# Side-chain changes in a minibinder against TuaD

The starting design was a 74-residue minibinder that laid two helices against a helix and the adjoining loop of its target, the UDP-glucose 6-dehydrogenase TuaD from Thermotalea metallivorans.

Target sequence: MNEDIGVLIADVAMKILIEANKPVKNANVFIMGITFKENCPDIRNSKTGDIAKRLKAHQINVQIVDPVADKEDVQRIYQIEMTKLQDVREADCIIFAVAHNEFRTMSYKELDAMYKEMPFNKNIIIDVKSIFNKEELEKKGYIYWSL

Starting binder: PPPPPPGPDDEEDRRAAIKAYLRREIARLRSKLKELEEYMKKNKDDEDNEDYELNIQILRKLLDFYERKLRQLQ

From binder helix 1, E25 and R28 formed salt bridges with target K15 and E19, respectively. Binder L29 rested on target K15, while K32 lay across target I18 and E19 and hydrogen-bonded to N21. From helix 2, N55, I58 and L59 gathered around target I18, and N55 also hydrogen-bonded to the backbone of target K22 and V24. Binder D51 and L54 met the target loop at P23 and K25, and binder L62 covered target D11 and K15.

All binding outcomes were computed from predicted structures, and nothing was measured. Each mutant was compared with its parent, the best design up to that point.

## 1. K32F+L54V

K32F+L54V underperformed in silico. Binder F32 still touched target I18 and E19 but could not hydrogen-bond to N21, and V54 lost target K25. The binder shifted, gaining some contacts elsewhere but losing the backbone hydrogen bonds made by its N55. Either change could have been responsible.

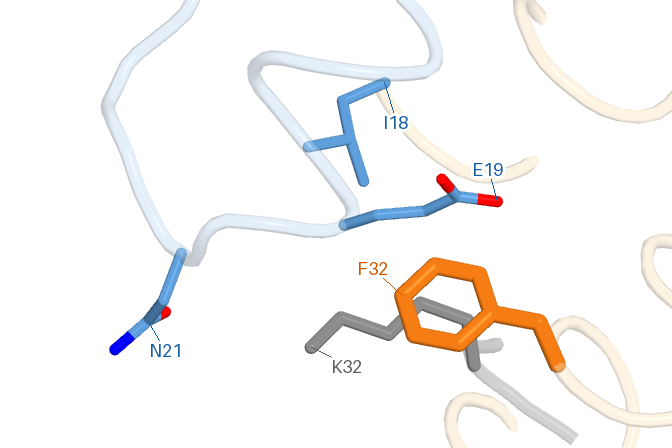
K32F beside target I18, E19 and N21, with the old side chain in gray, the new one in orange and target residues in blue. Here and below, any dashes link polar atoms that lie close in one sampled model; the text counts only contacts that most of the models share.

## 2. R28T

Predicted affinity was far lower with R28T. The arginine had formed a salt bridge with target E19, despite lying near the positive target K15, whereas threonine only grazed E19. The bridge apparently mattered more than any relief from repulsion.

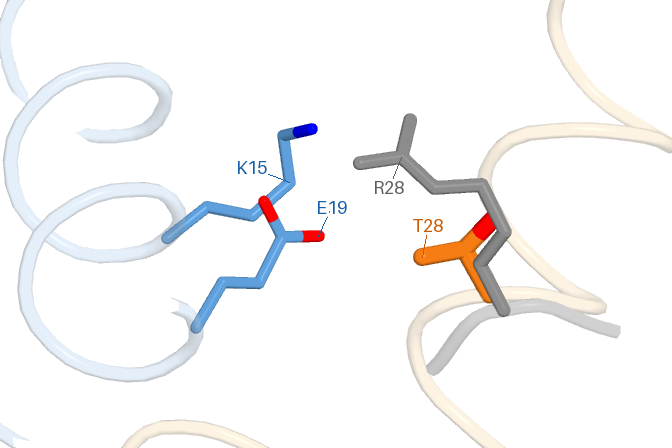
R28T with target K15 and E19.

## 3. G7I

G7I left predicted affinity essentially unchanged and was not kept. Neither residue made a lasting target contact from this binder loop, so the added hydrophobic bulk presumably had nothing to engage.

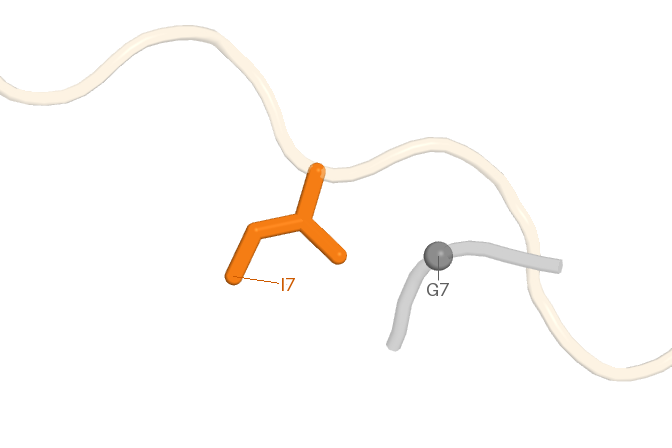
G7I, with the old binder overlaid on the new pose and no target residue near enough to draw.

## 4. K69L

K69L lowered predicted affinity. This helix 2 position had no stable target contact before or after, and binder N55 even gained packing against target V24. The contacts did not explain the loss.

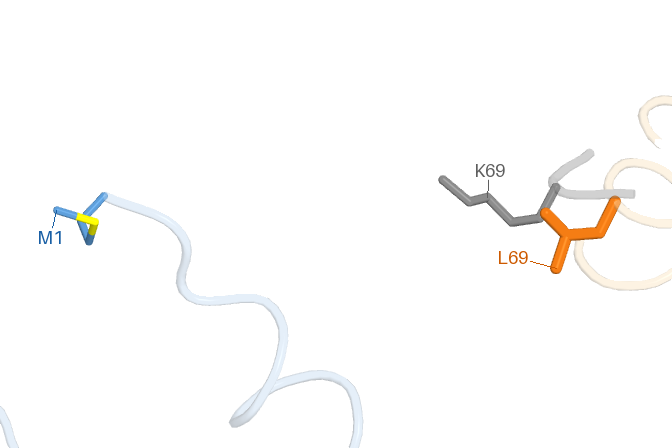
K69L with target M1.

## 5. P1S+Y39F

P1S+Y39F roughly matched the parent in silico, and the parent was retained. Binder P1 had brushed target W145, S146 and L147, a marginal contact that serine did not maintain. Position 39, in helix 1, stayed off the interface with either ring.

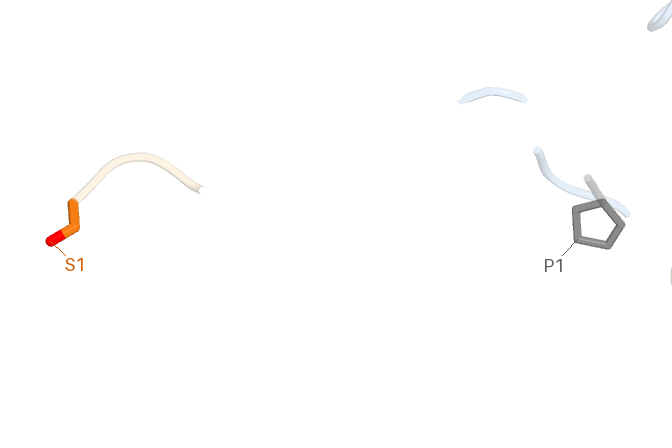
P1S, with the old binder superimposed on the new pose and no target residue within drawing range.

## 6. N49V

N49V outperformed the parent in silico and was carried forward. Neither asparagine nor valine held a consistent target contact from this position in helix 2, so direct interactions offered no explanation for the gain.

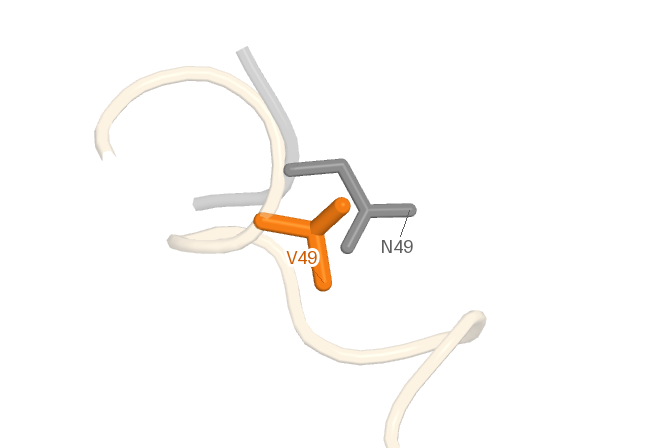
N49V, with no target residue close enough to show.

## 7. L62V

L62V, made on the new N49V parent, gave far lower predicted affinity. Leucine had lain against target D11 and K15, but with valine the binder could not be placed reliably. The shorter, beta-branched side chain may have failed to reach that surface, and it is also less suited to a helix.

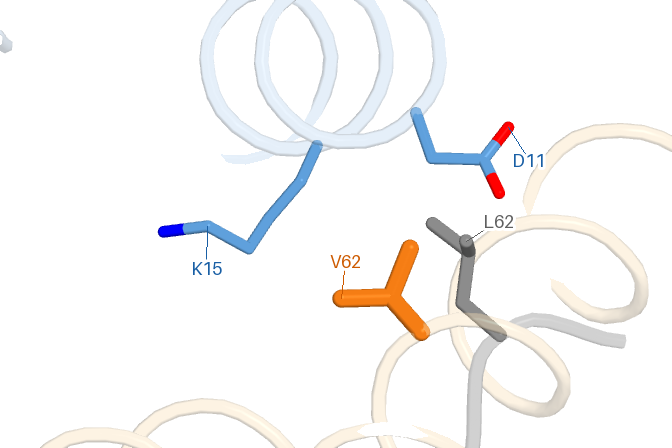
L62V with target D11 and K15.

## 8. L59W

L59W underperformed severely in silico. Binder L59 had packed against target I18 in the middle of the interface, and the mutant had no dependable binding arrangement. Tryptophan was probably too large for a space shared with neighbouring binder side chains.

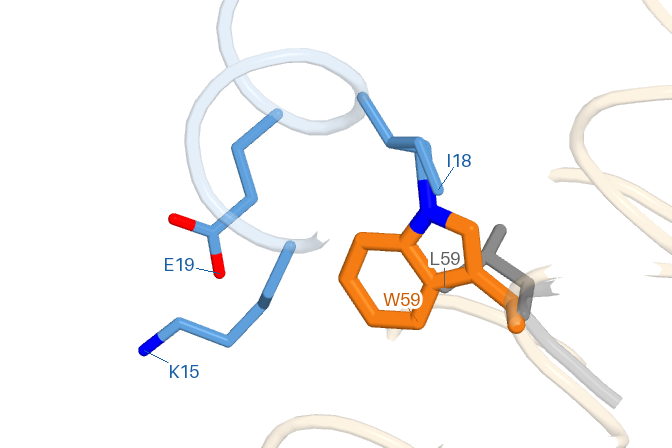
L59W with target K15, I18 and E19.

## 9. R28E

With R28E, predicted affinity fell sharply. The charge reversal replaced the salt bridge to target E19 with two carboxylates close together, a likely source of repulsion. No compensating bridge to target K15 appeared.

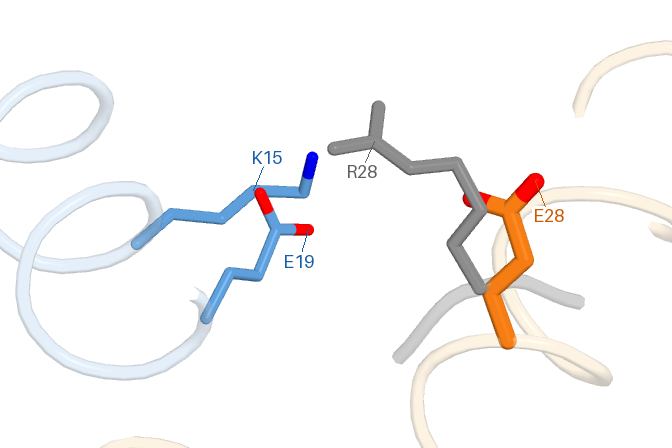
R28E alongside target K15 and E19.

## 10. L36N+L62Q

L36N+L62Q fell far below the parent in silico, and its position on the target was uncertain. Binder L36 had only skimmed target I18, whereas L62 had covered target D11 and K15. Losing hydrophobic packing at position 62 was a plausible cause, although the two polar replacements were not tested separately.

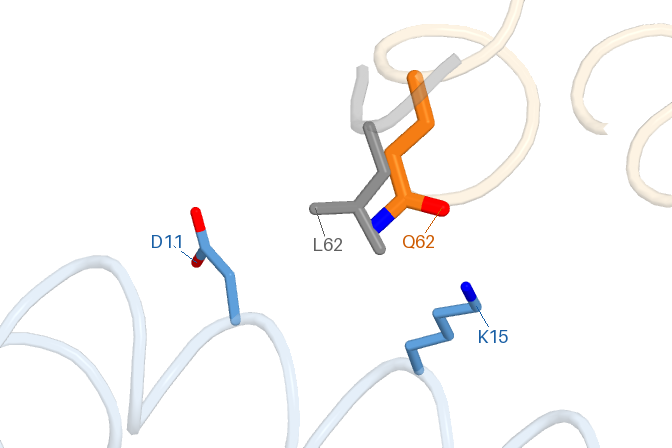
L62Q near target D11 and K15.

## 11. E35N+Y52I

Predicted affinity was much lower for E35N+Y52I, which yielded no reliable complex. In the parent, binder E35 lightly touched target N21, while Y52 hydrogen-bonded to that residue's backbone and leaned on target P23. Isoleucine lacks tyrosine's ring and hydroxyl, which may have loosened the hold on the loop, but E35N could also have contributed.

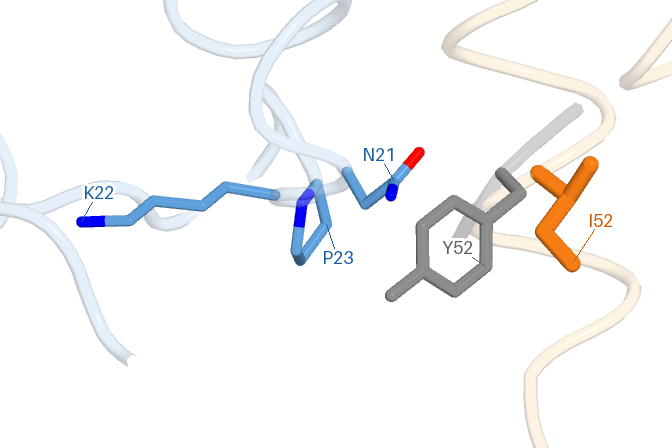
Y52I with target N21, K22 and P23.

## 12. Y21H+K32F

Y21H+K32F underperformed by a wide margin in silico, leaving the binding mode unresolved. Binder Y21 had scarcely reached target K15, but K32 had packed along target I18 and E19 and hydrogen-bonded to N21 and the E19 backbone. Both mutants containing K32F fared poorly, suggesting a role for lysine's hydrogen bonds, though neither isolated the change.

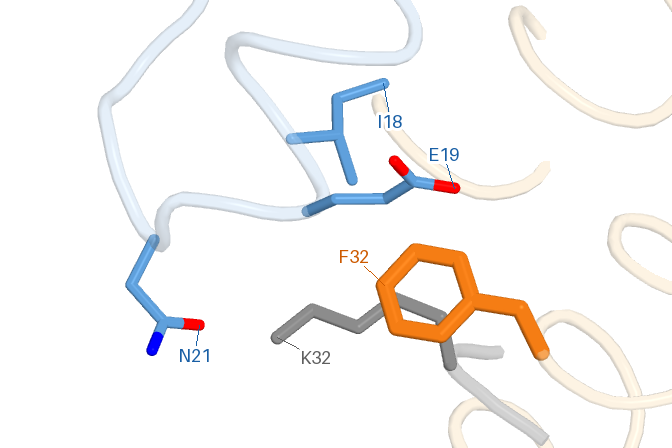
K32F with target I18, E19 and N21.

## 13. R28D

R28D greatly reduced predicted affinity, and no trustworthy pose emerged. Like glutamate, aspartate put a negative charge where arginine had paired with target E19, again pointing to the loss of that salt bridge.

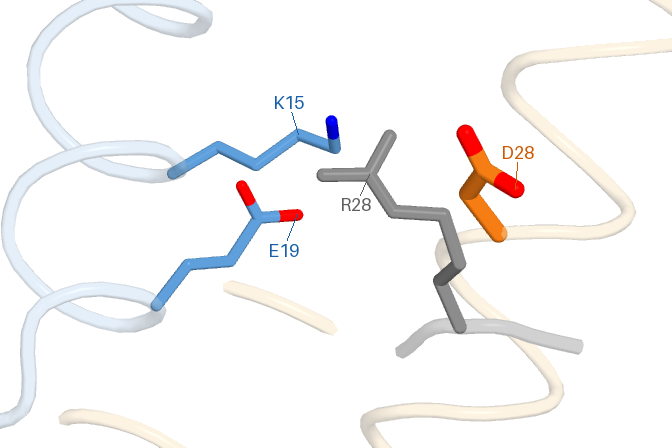
R28D near target K15 and E19.

## 14. R28Y

R28Y was far weaker than the parent in silico and could not be positioned with confidence. Tyrosine offered bulk but no positive charge for target E19. Small polar, acidic and aromatic replacements had now all been costly, which implicated arginine's charge, perhaps together with its reach.

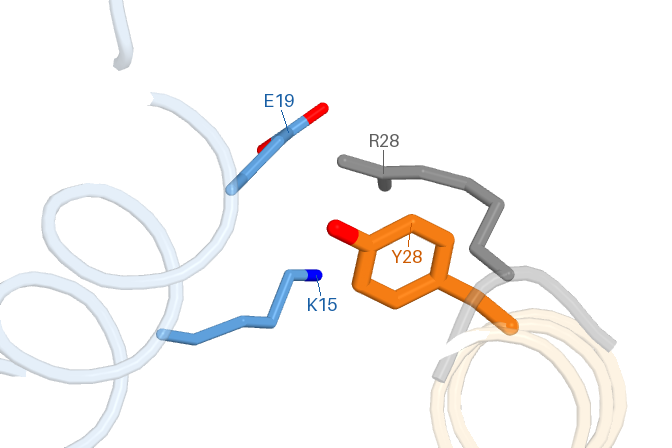
R28Y beside target K15 and E19.

## 15. L54F+L62F

Predicted affinity was higher with L54F+L62F, and this mutant became the parent. Binder F54 kept leucine's contacts with target K25 and Q59 and added V24, while F62 kept target D11 and K15 and added M14. Binder Y66 also gained a hydrogen bond to target K15. In exchange, binder Y52 and N55 lost their packing against target P23, and I58 lost target M14.

Each ring reached a further hydrophobic residue, which probably outweighed those losses. The gain could not be assigned to either change alone.

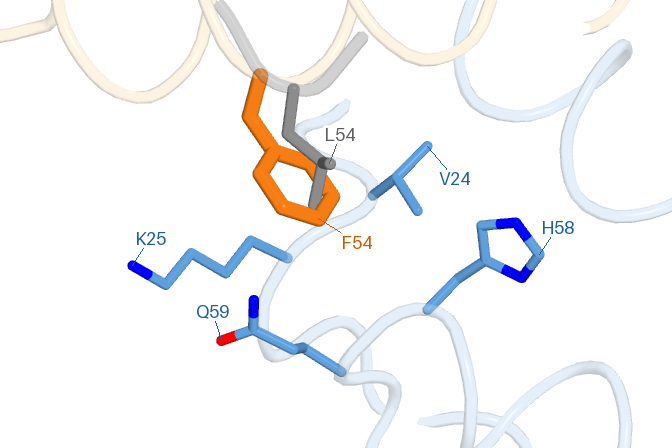
L54F with target V24, K25, H58 and Q59.

## 16. Y21F+I58V

Y21F+I58V performed about as well as the new parent in silico and was not adopted. Binder F21 gave up a faint contact with target K15. V58 kept target I18 but lost H58, and binder L29 no longer rested on target K15. These contacts seemed dispensable in this combination.

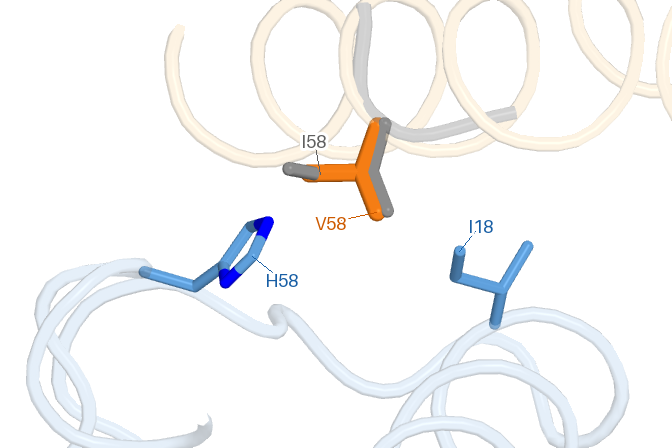
I58V with target I18 and H58.

## 17. K61E

K61E made no appreciable difference to predicted affinity, so the parent stood. Lysine had merely brushed target H58, whereas glutamate hydrogen-bonded to it and formed a salt bridge with target R54. The cost of stripping water from these polar groups may have offset the new interactions.

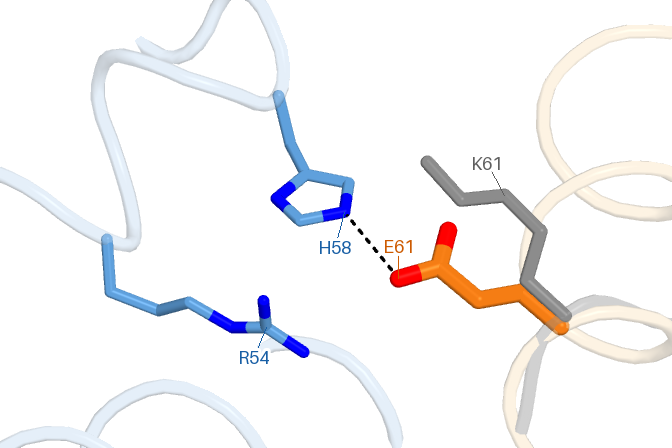
K61E with target R54 and H58.

## 18. E35R

E35R underperformed the parent in silico. The light contact with target N21 disappeared, and binder K32 lost its hydrogen bond to the backbone of target E19. A positive charge about one helical turn from K32 may have displaced that lysine.

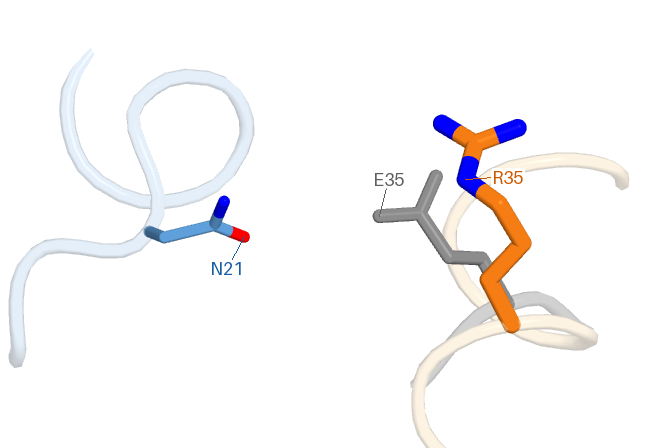
E35R with target N21.

## 19. F54H+F62D

F54H+F62D gave far lower predicted affinity. Binder H54 kept target V24 and hydrogen-bonded to target H58, but lost K25 and Q59. D62 lost the ring's contacts with target D11, M14 and K15. The binder shifted, bringing its Y52 against the target loop while its E25, L29 and Y66 all released target K15. An aspartate facing target D11 and the hydrophobic M14 was probably unfavorable, although its effect could not be separated from that of F54H.

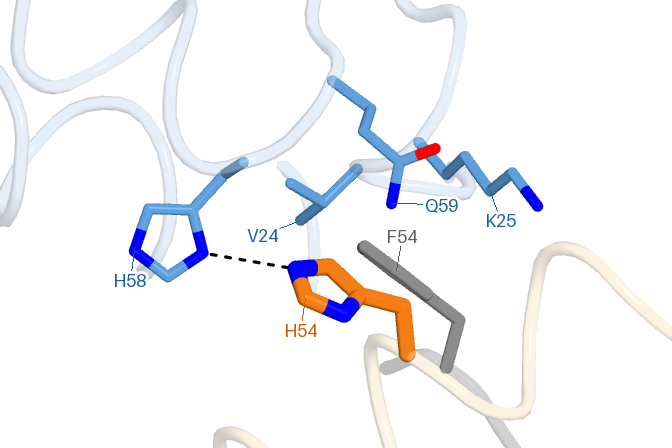
F54H with target V24, K25, H58 and Q59.

## The final design and the target's preferences

The best design was N49V+L54F+L62F. It had a confidently modelled interface and far higher predicted affinity than the starting design.

Final binder: PPPPPPGPDDEEDRRAAIKAYLRREIARLRSKLKELEEYMKKNKDDEDVEDYEFNIQILRKFLDFYERKLRQLQ

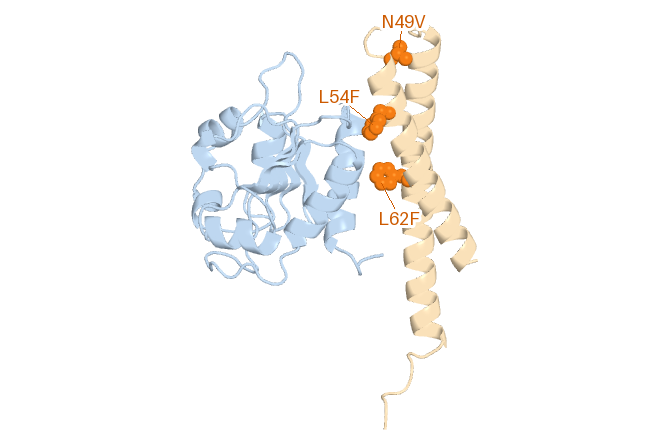
The final complex, with the target in pale blue, the binder in pale orange and the side chains changed by N49V+L54F+L62F as orange spheres.

On binder helix 1, the predictions favored long, charged side chains: E25 opposite target K15, R28 opposite target E19, and K32 lying over target I18 with hydrogen bonds to N21 and the E19 backbone. The evidence was strongest for R28, where every replacement tried was very costly.

On helix 2, they favored hydrophobic side chains sized to their sites. Phenylalanines at binder positions 54 and 62, introduced together, reached target V24 and M14, while leucine suited position 59 against target I18 far better than tryptophan. Around them, binder N55 bonded to the target loop's backbone, E50 paired with target K25, and Y66 bonded to target K15, though none of these three was varied. Valine was favored at binder position 49 without an evident contact.

The predictions argued against removing the positive charge at binder position 28, crowding position 59, placing arginine at 35 or leucine at 69, and shortening the side chain at 62. Less directly, paired changes also disfavored polar residues at 62, phenylalanine at 32 and the loss of Y52. Adding polar contacts at position 61 brought no predicted benefit.